# Nanobody edits against ribosomal protein uL24

The target is bacterial large ribosomal subunit protein uL24: MHVRRDDVVQVIAGDDAGKTGRILKVLSDKNRVVVEGINYIFKHVRRSQKQPQGGRVQKESPIAVSNVMLMCQNKSCKRFEKTVRIRQRTLPDGTKARVCVKCNEPVGATE

The starting nanobody, numbered sequentially along its chain: EVQLVESGGGLVRAGGSLRLSCAASLRNPRLYLVGMGWFRQDPGKEREFVAAILVSFNNISYPDSVKGRFTISKDNARNAVYLQMNNLKPEDTAVYYCAVGVRYYGSLELLIYWGQGTQVTVSS

Here is the predicted structure of the unmutated complex.
């Protein structure tokens, strides 16, 4: 469980398996994440919506962090836009990054 | 804050095709589109989910009743969503509504806006 807000992940288990989204929030105390467009959009609108006037407030329900896997964002990588394992790397400027094990480029924000 | 313009409905014979279009105008720069989709409704029935697509990724959903016959697509530059409906059947007759989900930057809340609806009628 080494994900942060704004990471791009794929859901790997559950009803939304195979779908991709950006992490909106990490709930560290519950080992859960909120992923944009996952476990909420349109399915819940169909069940709960009758006739909205200028918008009905809803939000994505959290899912277990074990159900997501980081995706490589490097366009030059063979794993571009696919799930990858990560490792921690210290960059030349001294900052730490979570990097794709296949291309050694960052998958998200550096520390 | 959000304006939706729907088009493309009409009368068609069974086995025919129609293409629905919906364009969203976001008048607040702090809002962004999350997803777009289509629902349909017969008089006296609940609104039925037809198709959805996310703006940022290729997350597409259909119920079994339309899978293989309907195709949703998007044009992110125009904030537009399209529904290609092929092999139409009389039971596809309904008012079709465009729906968009938007979010303020920094908010977890998803706001849902609906179009006015467009009639699709499939004869005999």
């Amino acid at each position: 469980m080494h994900v942060r807000r704004d990471d791009v992940v794929q859901v790997i288990a559950g009803d939304d398996a195979g779908k991709t989204g950006r992490i909106l929030k990490v709930l560290s105390d519950k080992n859960r994440v909120v992923v944009e467009g996952i476990n909420y959009i349109f399915k819940h609108v169909r069940r709960s919506q009758k006739q909205p006037q200028g918008g009905r407030v809803q939000k994505e329900s959290p899912i277990a962090v074990s159900n997501v896997m980081l995706m490589c964002q490097n366009k030059s990588c063979k794993r571009f836009e696919k799930t990858v394992r990560i490792r921690q790397r210290t960059l030349p400027d001294g900052t730490k990054a979570r990097v794709c094990v296949k291309c050694n480029e960052p998958v998200g924000a550096t520390e | 804050e959000v304006q939706l313009v729907e088009s493309g409905g009409g009368l068609v014979r069974a086995g025919g095709s129609l293409r629905l279009s919906c364009a969203a105008s976001l008048r607040n720069p702090r809002l962004y589109l999350v997803g777009m989709g289509w629902f349909r409704q017969d008089p006296g029935k609940e609104r039925e989910f037809v198709a959805a697509i996310l703006v940022s990724f290729n997350n597409i959903s259909y119920p079994d009743s339309v899978k293989g016959r309907f195709t949703i697509s998007k044009d992110n530059a125009r904030n537009a969503v399209y529904l290609q409906m092929n092999n139409l059947k009389p039971e596809d007759t309904a008012v079709y509504y465009c729906a968009v989900g938007v979010r303020y930057y920094g908010s977890l809340e998803l706001l849902i806006y609906w179009g006015q609806g467009t009639q699709v009628t499939v004869s005999s």

Every structure and outcome here is computed, and none is measured in an assay.

## Around the target's F42

The binder's I112, in CDR3, rests against the target's V45 and shares a backbone hydrogen bond with its R56. Does I to L at position 112 represent an improvement in predicted binding?

No, it is neither better nor worse. Leucine keeps both contacts and adds the target's F42, but the two similar hydrophobic side chains seem interchangeable. The starting design remains the parent sequence, which changes only when a step improves on it.

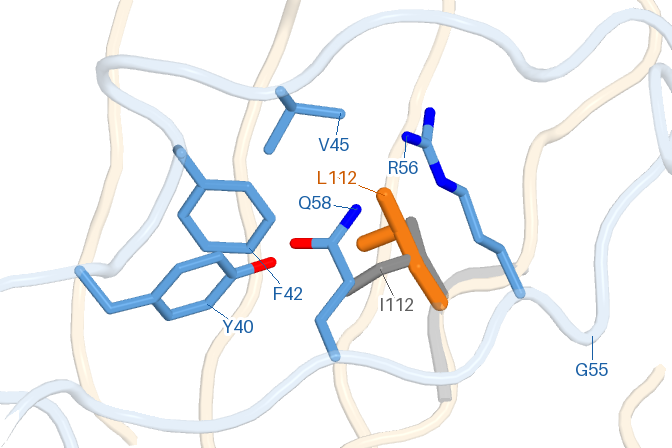
I to L at position 112 near the target's F42, V45 and R56, with the old side chain gray, the new one orange and target residues blue. Throughout, dashed lines are the polar contacts of just the one model drawn; the text follows the consensus of the predictions, so the two can differ.

In CDR1, the binder's M36 only grazes the target's F42. Can you tell whether M to W at position 36 compromises binding?

Binding is predicted to stay intact. Tryptophan also just brushes F42, so its bulk apparently adds little, although the binder's F57 picks up the target's R22.

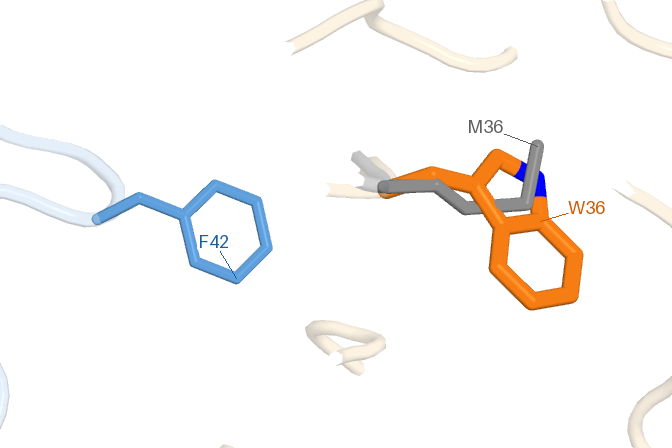
M to W at position 36, beside the target's F42.

The binder's G101, in CDR3, makes only glancing contact with the target's F42. Does G to L at position 101 reduce the binder's hold?

No, the modelled hold becomes firmer, and this variant becomes the parent sequence. Leucine packs against the target's Y40 and F42, probably covering aromatic surface that glycine leaves bare. Nearby contacts shift too: the binder's L108 gains the target's K59, while its L110 loses a backbone hydrogen bond to the target's Q58.

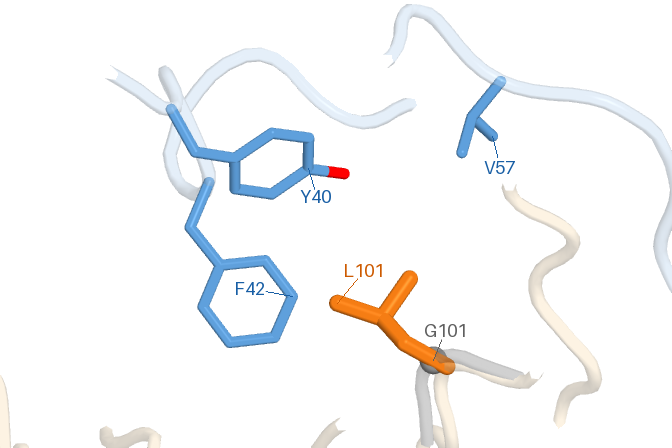
G to L at position 101, with the target's Y40, F42 and V57.

## Beside the target's E36 and G37

The binder's V34, in CDR1, sits against the target's E36. Would you keep V to E at position 34 or drop it?

Drop it; predicted binding suffers badly. Glutamate brings negative charge close to the target's E36 and E60, and the binder's R103 loses its salt bridge to E36. Repulsion is a likely cause, perhaps along with the longer side chain.

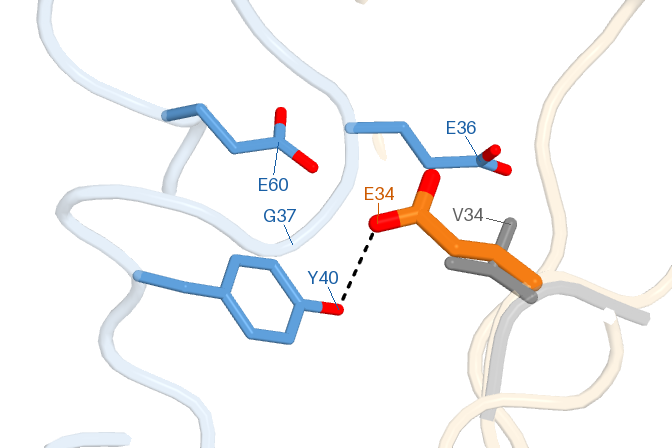
V to E at position 34, near the target's E36 and E60.

In CDR2, the binder's L54 lies against the target's G37. How would binding shift with L to Y at position 54?

It is not expected to shift. Tyrosine makes the same contact, and the binder's Y32 gains a hydrogen bond to the target's R22. There seems to be room for the ring, but little reward.

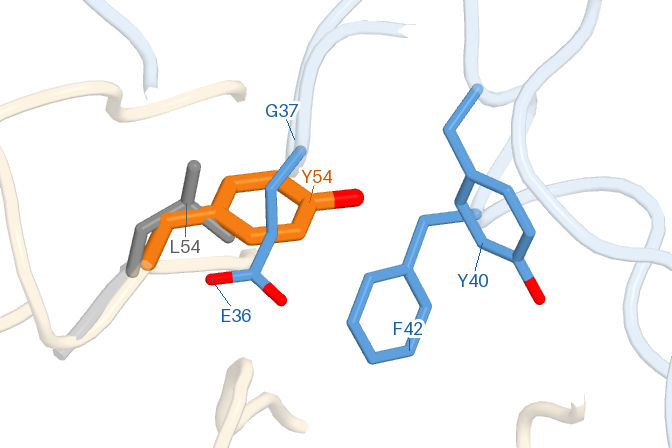
L to Y at position 54, near the target's E36 and G37.

Starting again from that leucine against the target's G37, does L to S at position 54 improve binding?

No, the prediction is about level. Small, polar serine has no lasting contact with the target, which suggests that this position contributes little.

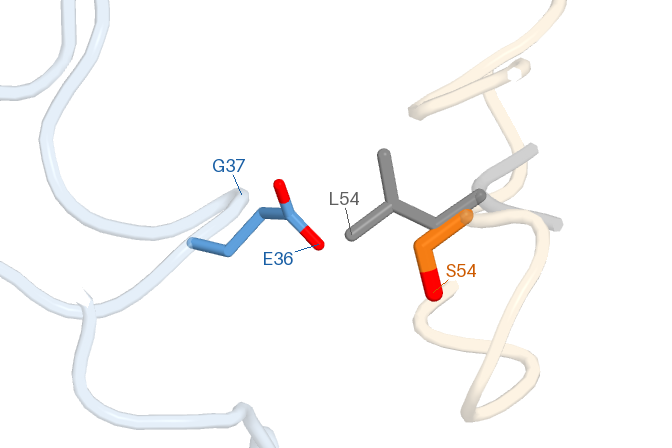
L to S at position 54, with the target's E36 and G37.

## CDR2 and the surrounding loops

The binder's A52, in CDR2, touches the target's F42. Does A to S at position 52 compromise binding?

No, computed binding is intact. Serine still meets F42, probably because it is nearly as small as alanine.

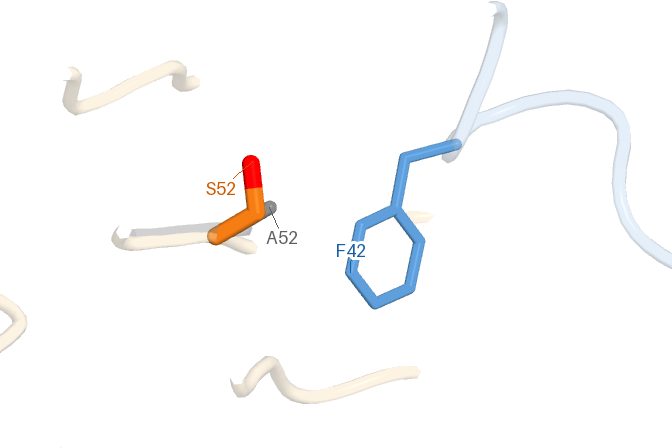
A to S at position 52, beside the target's F42.

The binder's L111, in CDR3, leans on the target's G55 and R56. Does L to K at position 111 loosen the hold?

No, the predicted hold is unaffected. Lysine keeps G55 and gives up R56, so packing on that arginine appears dispensable.

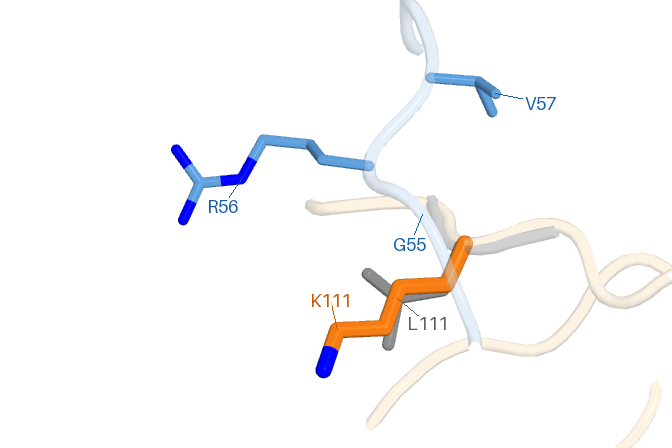
K in place of L at position 111, near the target's G55, R56 and V57.

In the parent sequence, S61 of CDR2 scarcely reaches the target's K19. Would you keep S to L at position 61?

Either way; modelled binding doesn't move, and serine stays. Leucine only skims the target's F42, probably too lightly to matter.

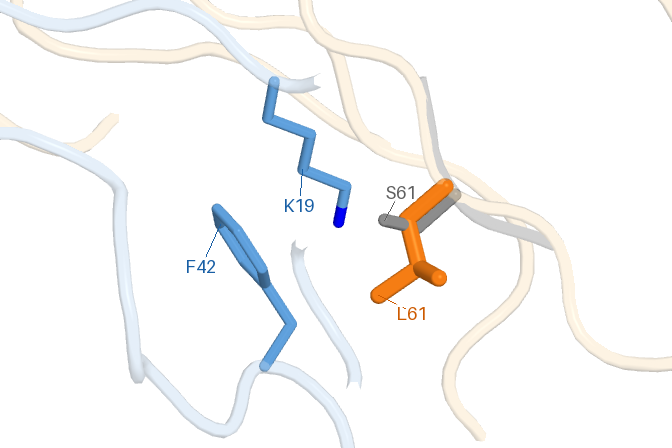
S to L at position 61, with the target's K19 and F42.

How would binding respond if that serine, at the edge of the target's K19, took the edit S to D at position 61?

It would probably not change. Aspartate could in principle pair with lysine, but it forms no steady contact with the target in the model.

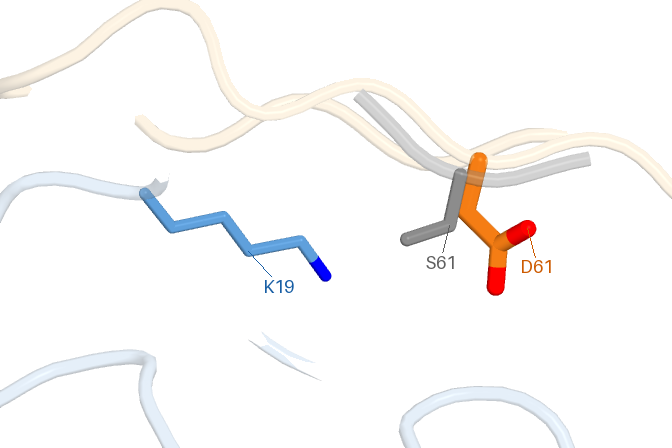
S to D at position 61, with the target's K19.

Back in CDR1, the binder's V34 packs against the target's E36. Is V to F at position 34 an improvement?

No, it is a large predicted regression. Phenylalanine still touches E36, but the binder's L110 loses the target's Y40. Since this edit adds no charge, crowding is a plausible explanation.

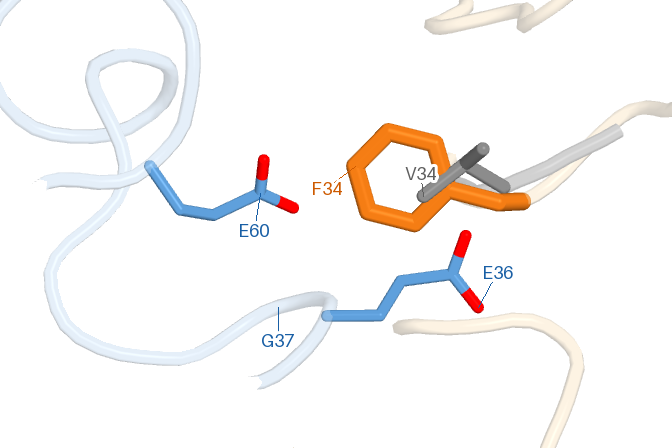
V to F at position 34, near the target's E36, G37 and E60.

The binder's F57, in CDR2, covers the target's V8, T20 and G21. Does F to N at position 57 compromise binding?

No, binding is expected to hold. Asparagine trades that packing for a hydrogen bond to the backbone of the target's T20, while the binder's N59 loses its own bond there. The ring appears to be optional.

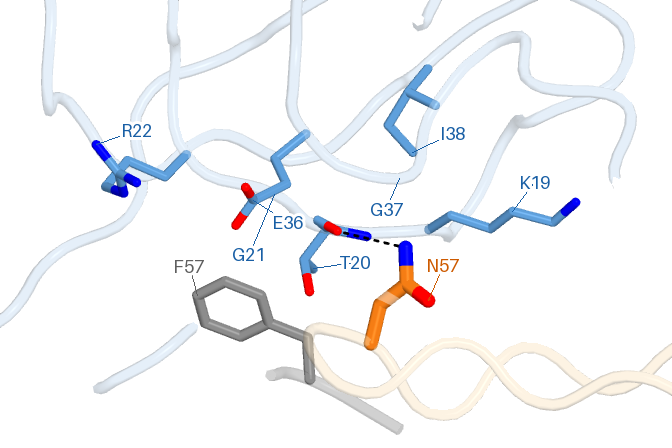
F to N at position 57, near the target's T20, G21 and R22.

With the binder's V34 again resting on the target's E36, does V to Y at position 34 reduce the hold?

Yes, the predicted hold is greatly reduced. Tyrosine packs against the target's E36, G37 and E60 and hydrogen-bonds to E60 and the G37 backbone, so its contacts alone don't explain the loss. All three replacements are larger than valine, which points to limited space.

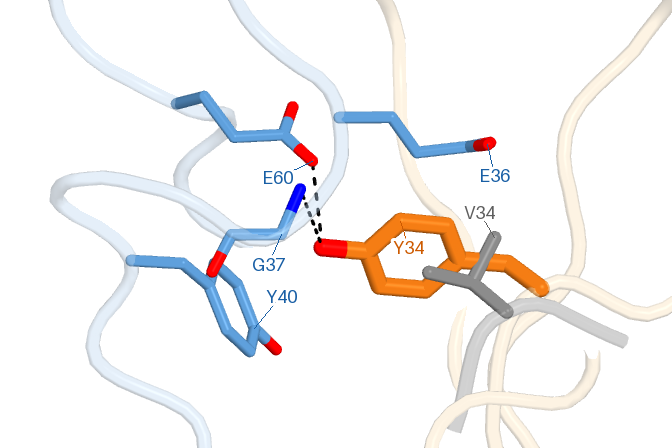
V to Y at position 34, with the target's E36, G37 and E60.

The binder's S61 still makes only faint contact with the target's K19. Would you keep S to F at position 61 or drop it?

Keep it; predicted binding improves, and the edit joins L101 in the parent sequence. The ring packs against both K19 and F42 of the target, a span that neither leucine nor aspartate achieves. This probably outweighs losses elsewhere, including the binder's F39 moving from the target's F42 to V45 and its L101 leaving the target's Y40.

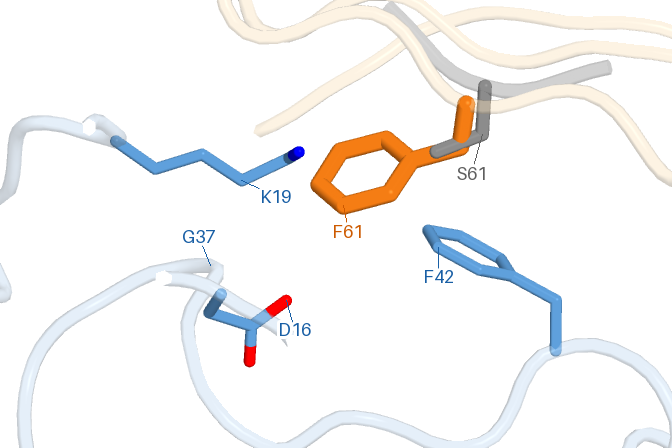
S to F at position 61, with the target's K19 and F42.

The binder's F57 lies across the target's V8, T20 and G21. How would F to Y at position 57 shift binding?

It would probably not shift. Tyrosine covers the same three residues, and its hydroxyl seems to add nothing.

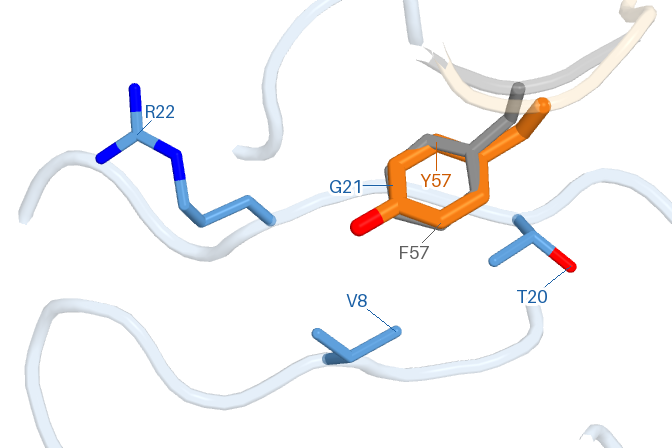
F to Y at position 57, over the target's V8, T20 and G21.

## The target's G55 to E60 stretch and the adjoining surface

The binder's L110, in CDR3, nestles against the target's Y40, V57 and K59, with a backbone hydrogen bond to V57. Does L to Y at position 110 improve binding?

No, the prediction is far worse. Tyrosine keeps V57 but exchanges the target's Y40 and K59 for I41 and E60, hydrogen-bonding to E60 and the G37 backbone. The binder's W114 also loses its backbone bond to the target's Q53. The larger ring may disturb how CDR3 sits.

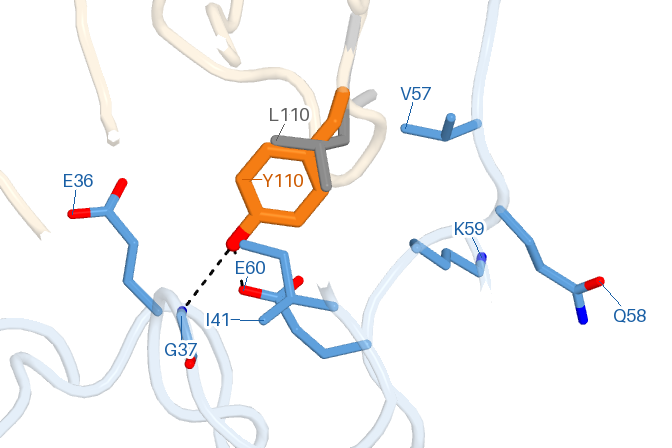
L to Y at position 110, near the target's G37, I41, V57 and E60.

The binder's I112 now touches the target's V57 and shares a backbone hydrogen bond with its G55. Does I to L at position 112 compromise binding in this setting?

No, computed binding is again intact. Leucine preserves both contacts, as might be expected of so similar a side chain.

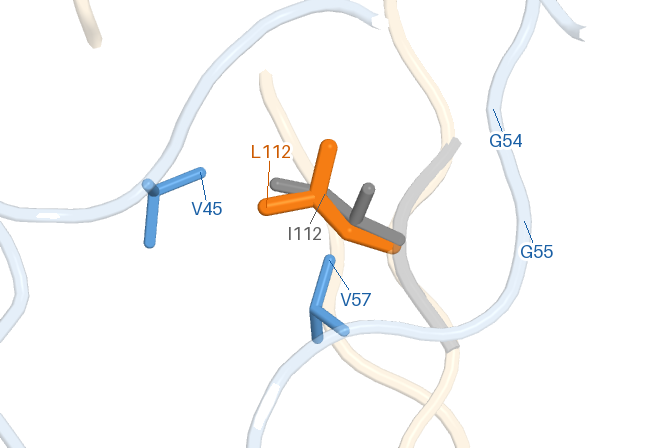
I to L at position 112, near the target's G55 and V57.

The binder's L111 still rests on the target's G55 and R56. Does L to E at position 111 weaken the hold?

No, the modelled hold is unaffected. Like lysine, glutamate retains only G55, while the binder's E109 gains a salt bridge to the target's K59. This position seems indifferent to charge.

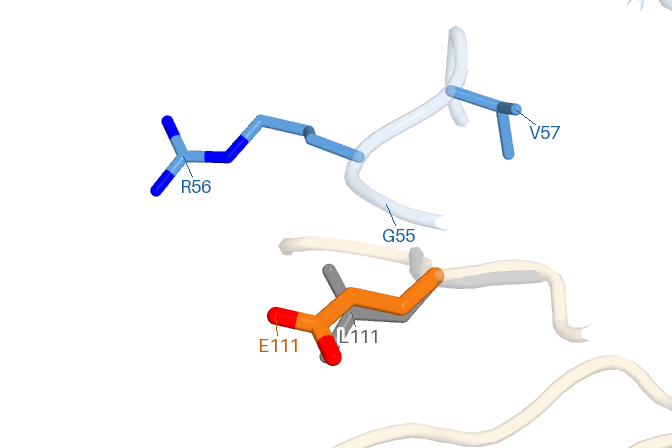
L to E at position 111, with the target's G55, R56 and V57.

The binder's G35, in CDR1, has no steady contact with the target. Would you keep G to F at position 35?

Keep it; predicted binding improves, and the edit enters the parent sequence. Phenylalanine packs against the target's G37, Y40 and F42, and the binder's L101 regains Y40. The ring probably fills a gap beside the two aromatic residues.

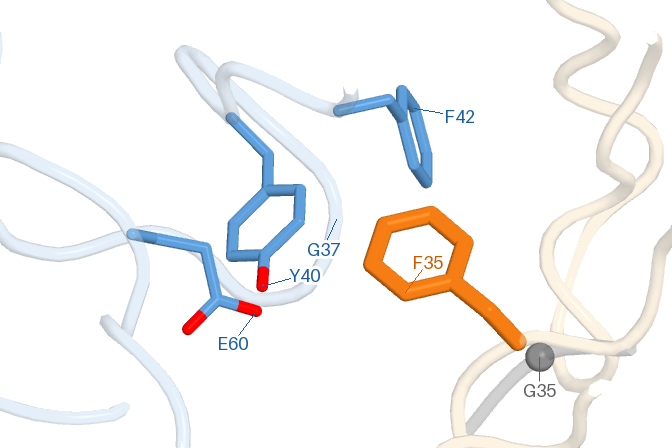
G to F at position 35, with the target's G37, Y40 and F42.

## What the target wants from a binder

The best design combines G to L at position 101, S to F at position 61 and G to F at position 35, and is predicted to bind far better than the starting nanobody: EVQLVESGGGLVRAGGSLRLSCAASLRNPRLYLVFMGWFRQDPGKEREFVAAILVSFNNIFYPDSVKGRFTISKDNARNAVYLQMNNLKPEDTAVYYCAVLVRYYGSLELLIYWGQGTQVTVSS

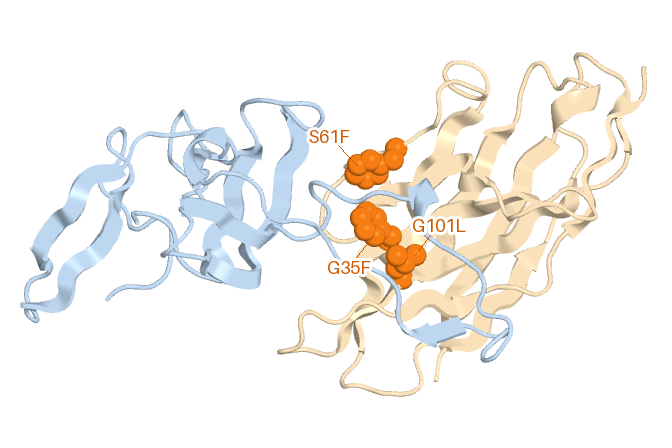
The whole final complex, with the target pale blue, the binder pale orange and the side chains that differ from the start as orange spheres.

The predictions favor hydrophobic packing around the target's Y40 and F42. Each gain replaces a small binder residue that has little or no contact with one that reaches this patch: leucine at 101 and phenylalanine at 35 and 61. Reach seems to matter, since tryptophan at 36 and leucine at 61 only graze F42 and bring no benefit.

They also favor keeping the binder's compact V34 beside the target's E36, and its L110 against the target's Y40, V57 and K59. Avoid glutamate or an aromatic ring at 34 and tyrosine at 110, even where new hydrogen bonds form. The binder's R103 pairs with the target's E36 and E60 in the model, though no edit tests it directly.

Binder positions 52, 54, 57, 111 and 112 tolerate the substitutions tried, with no predicted gain.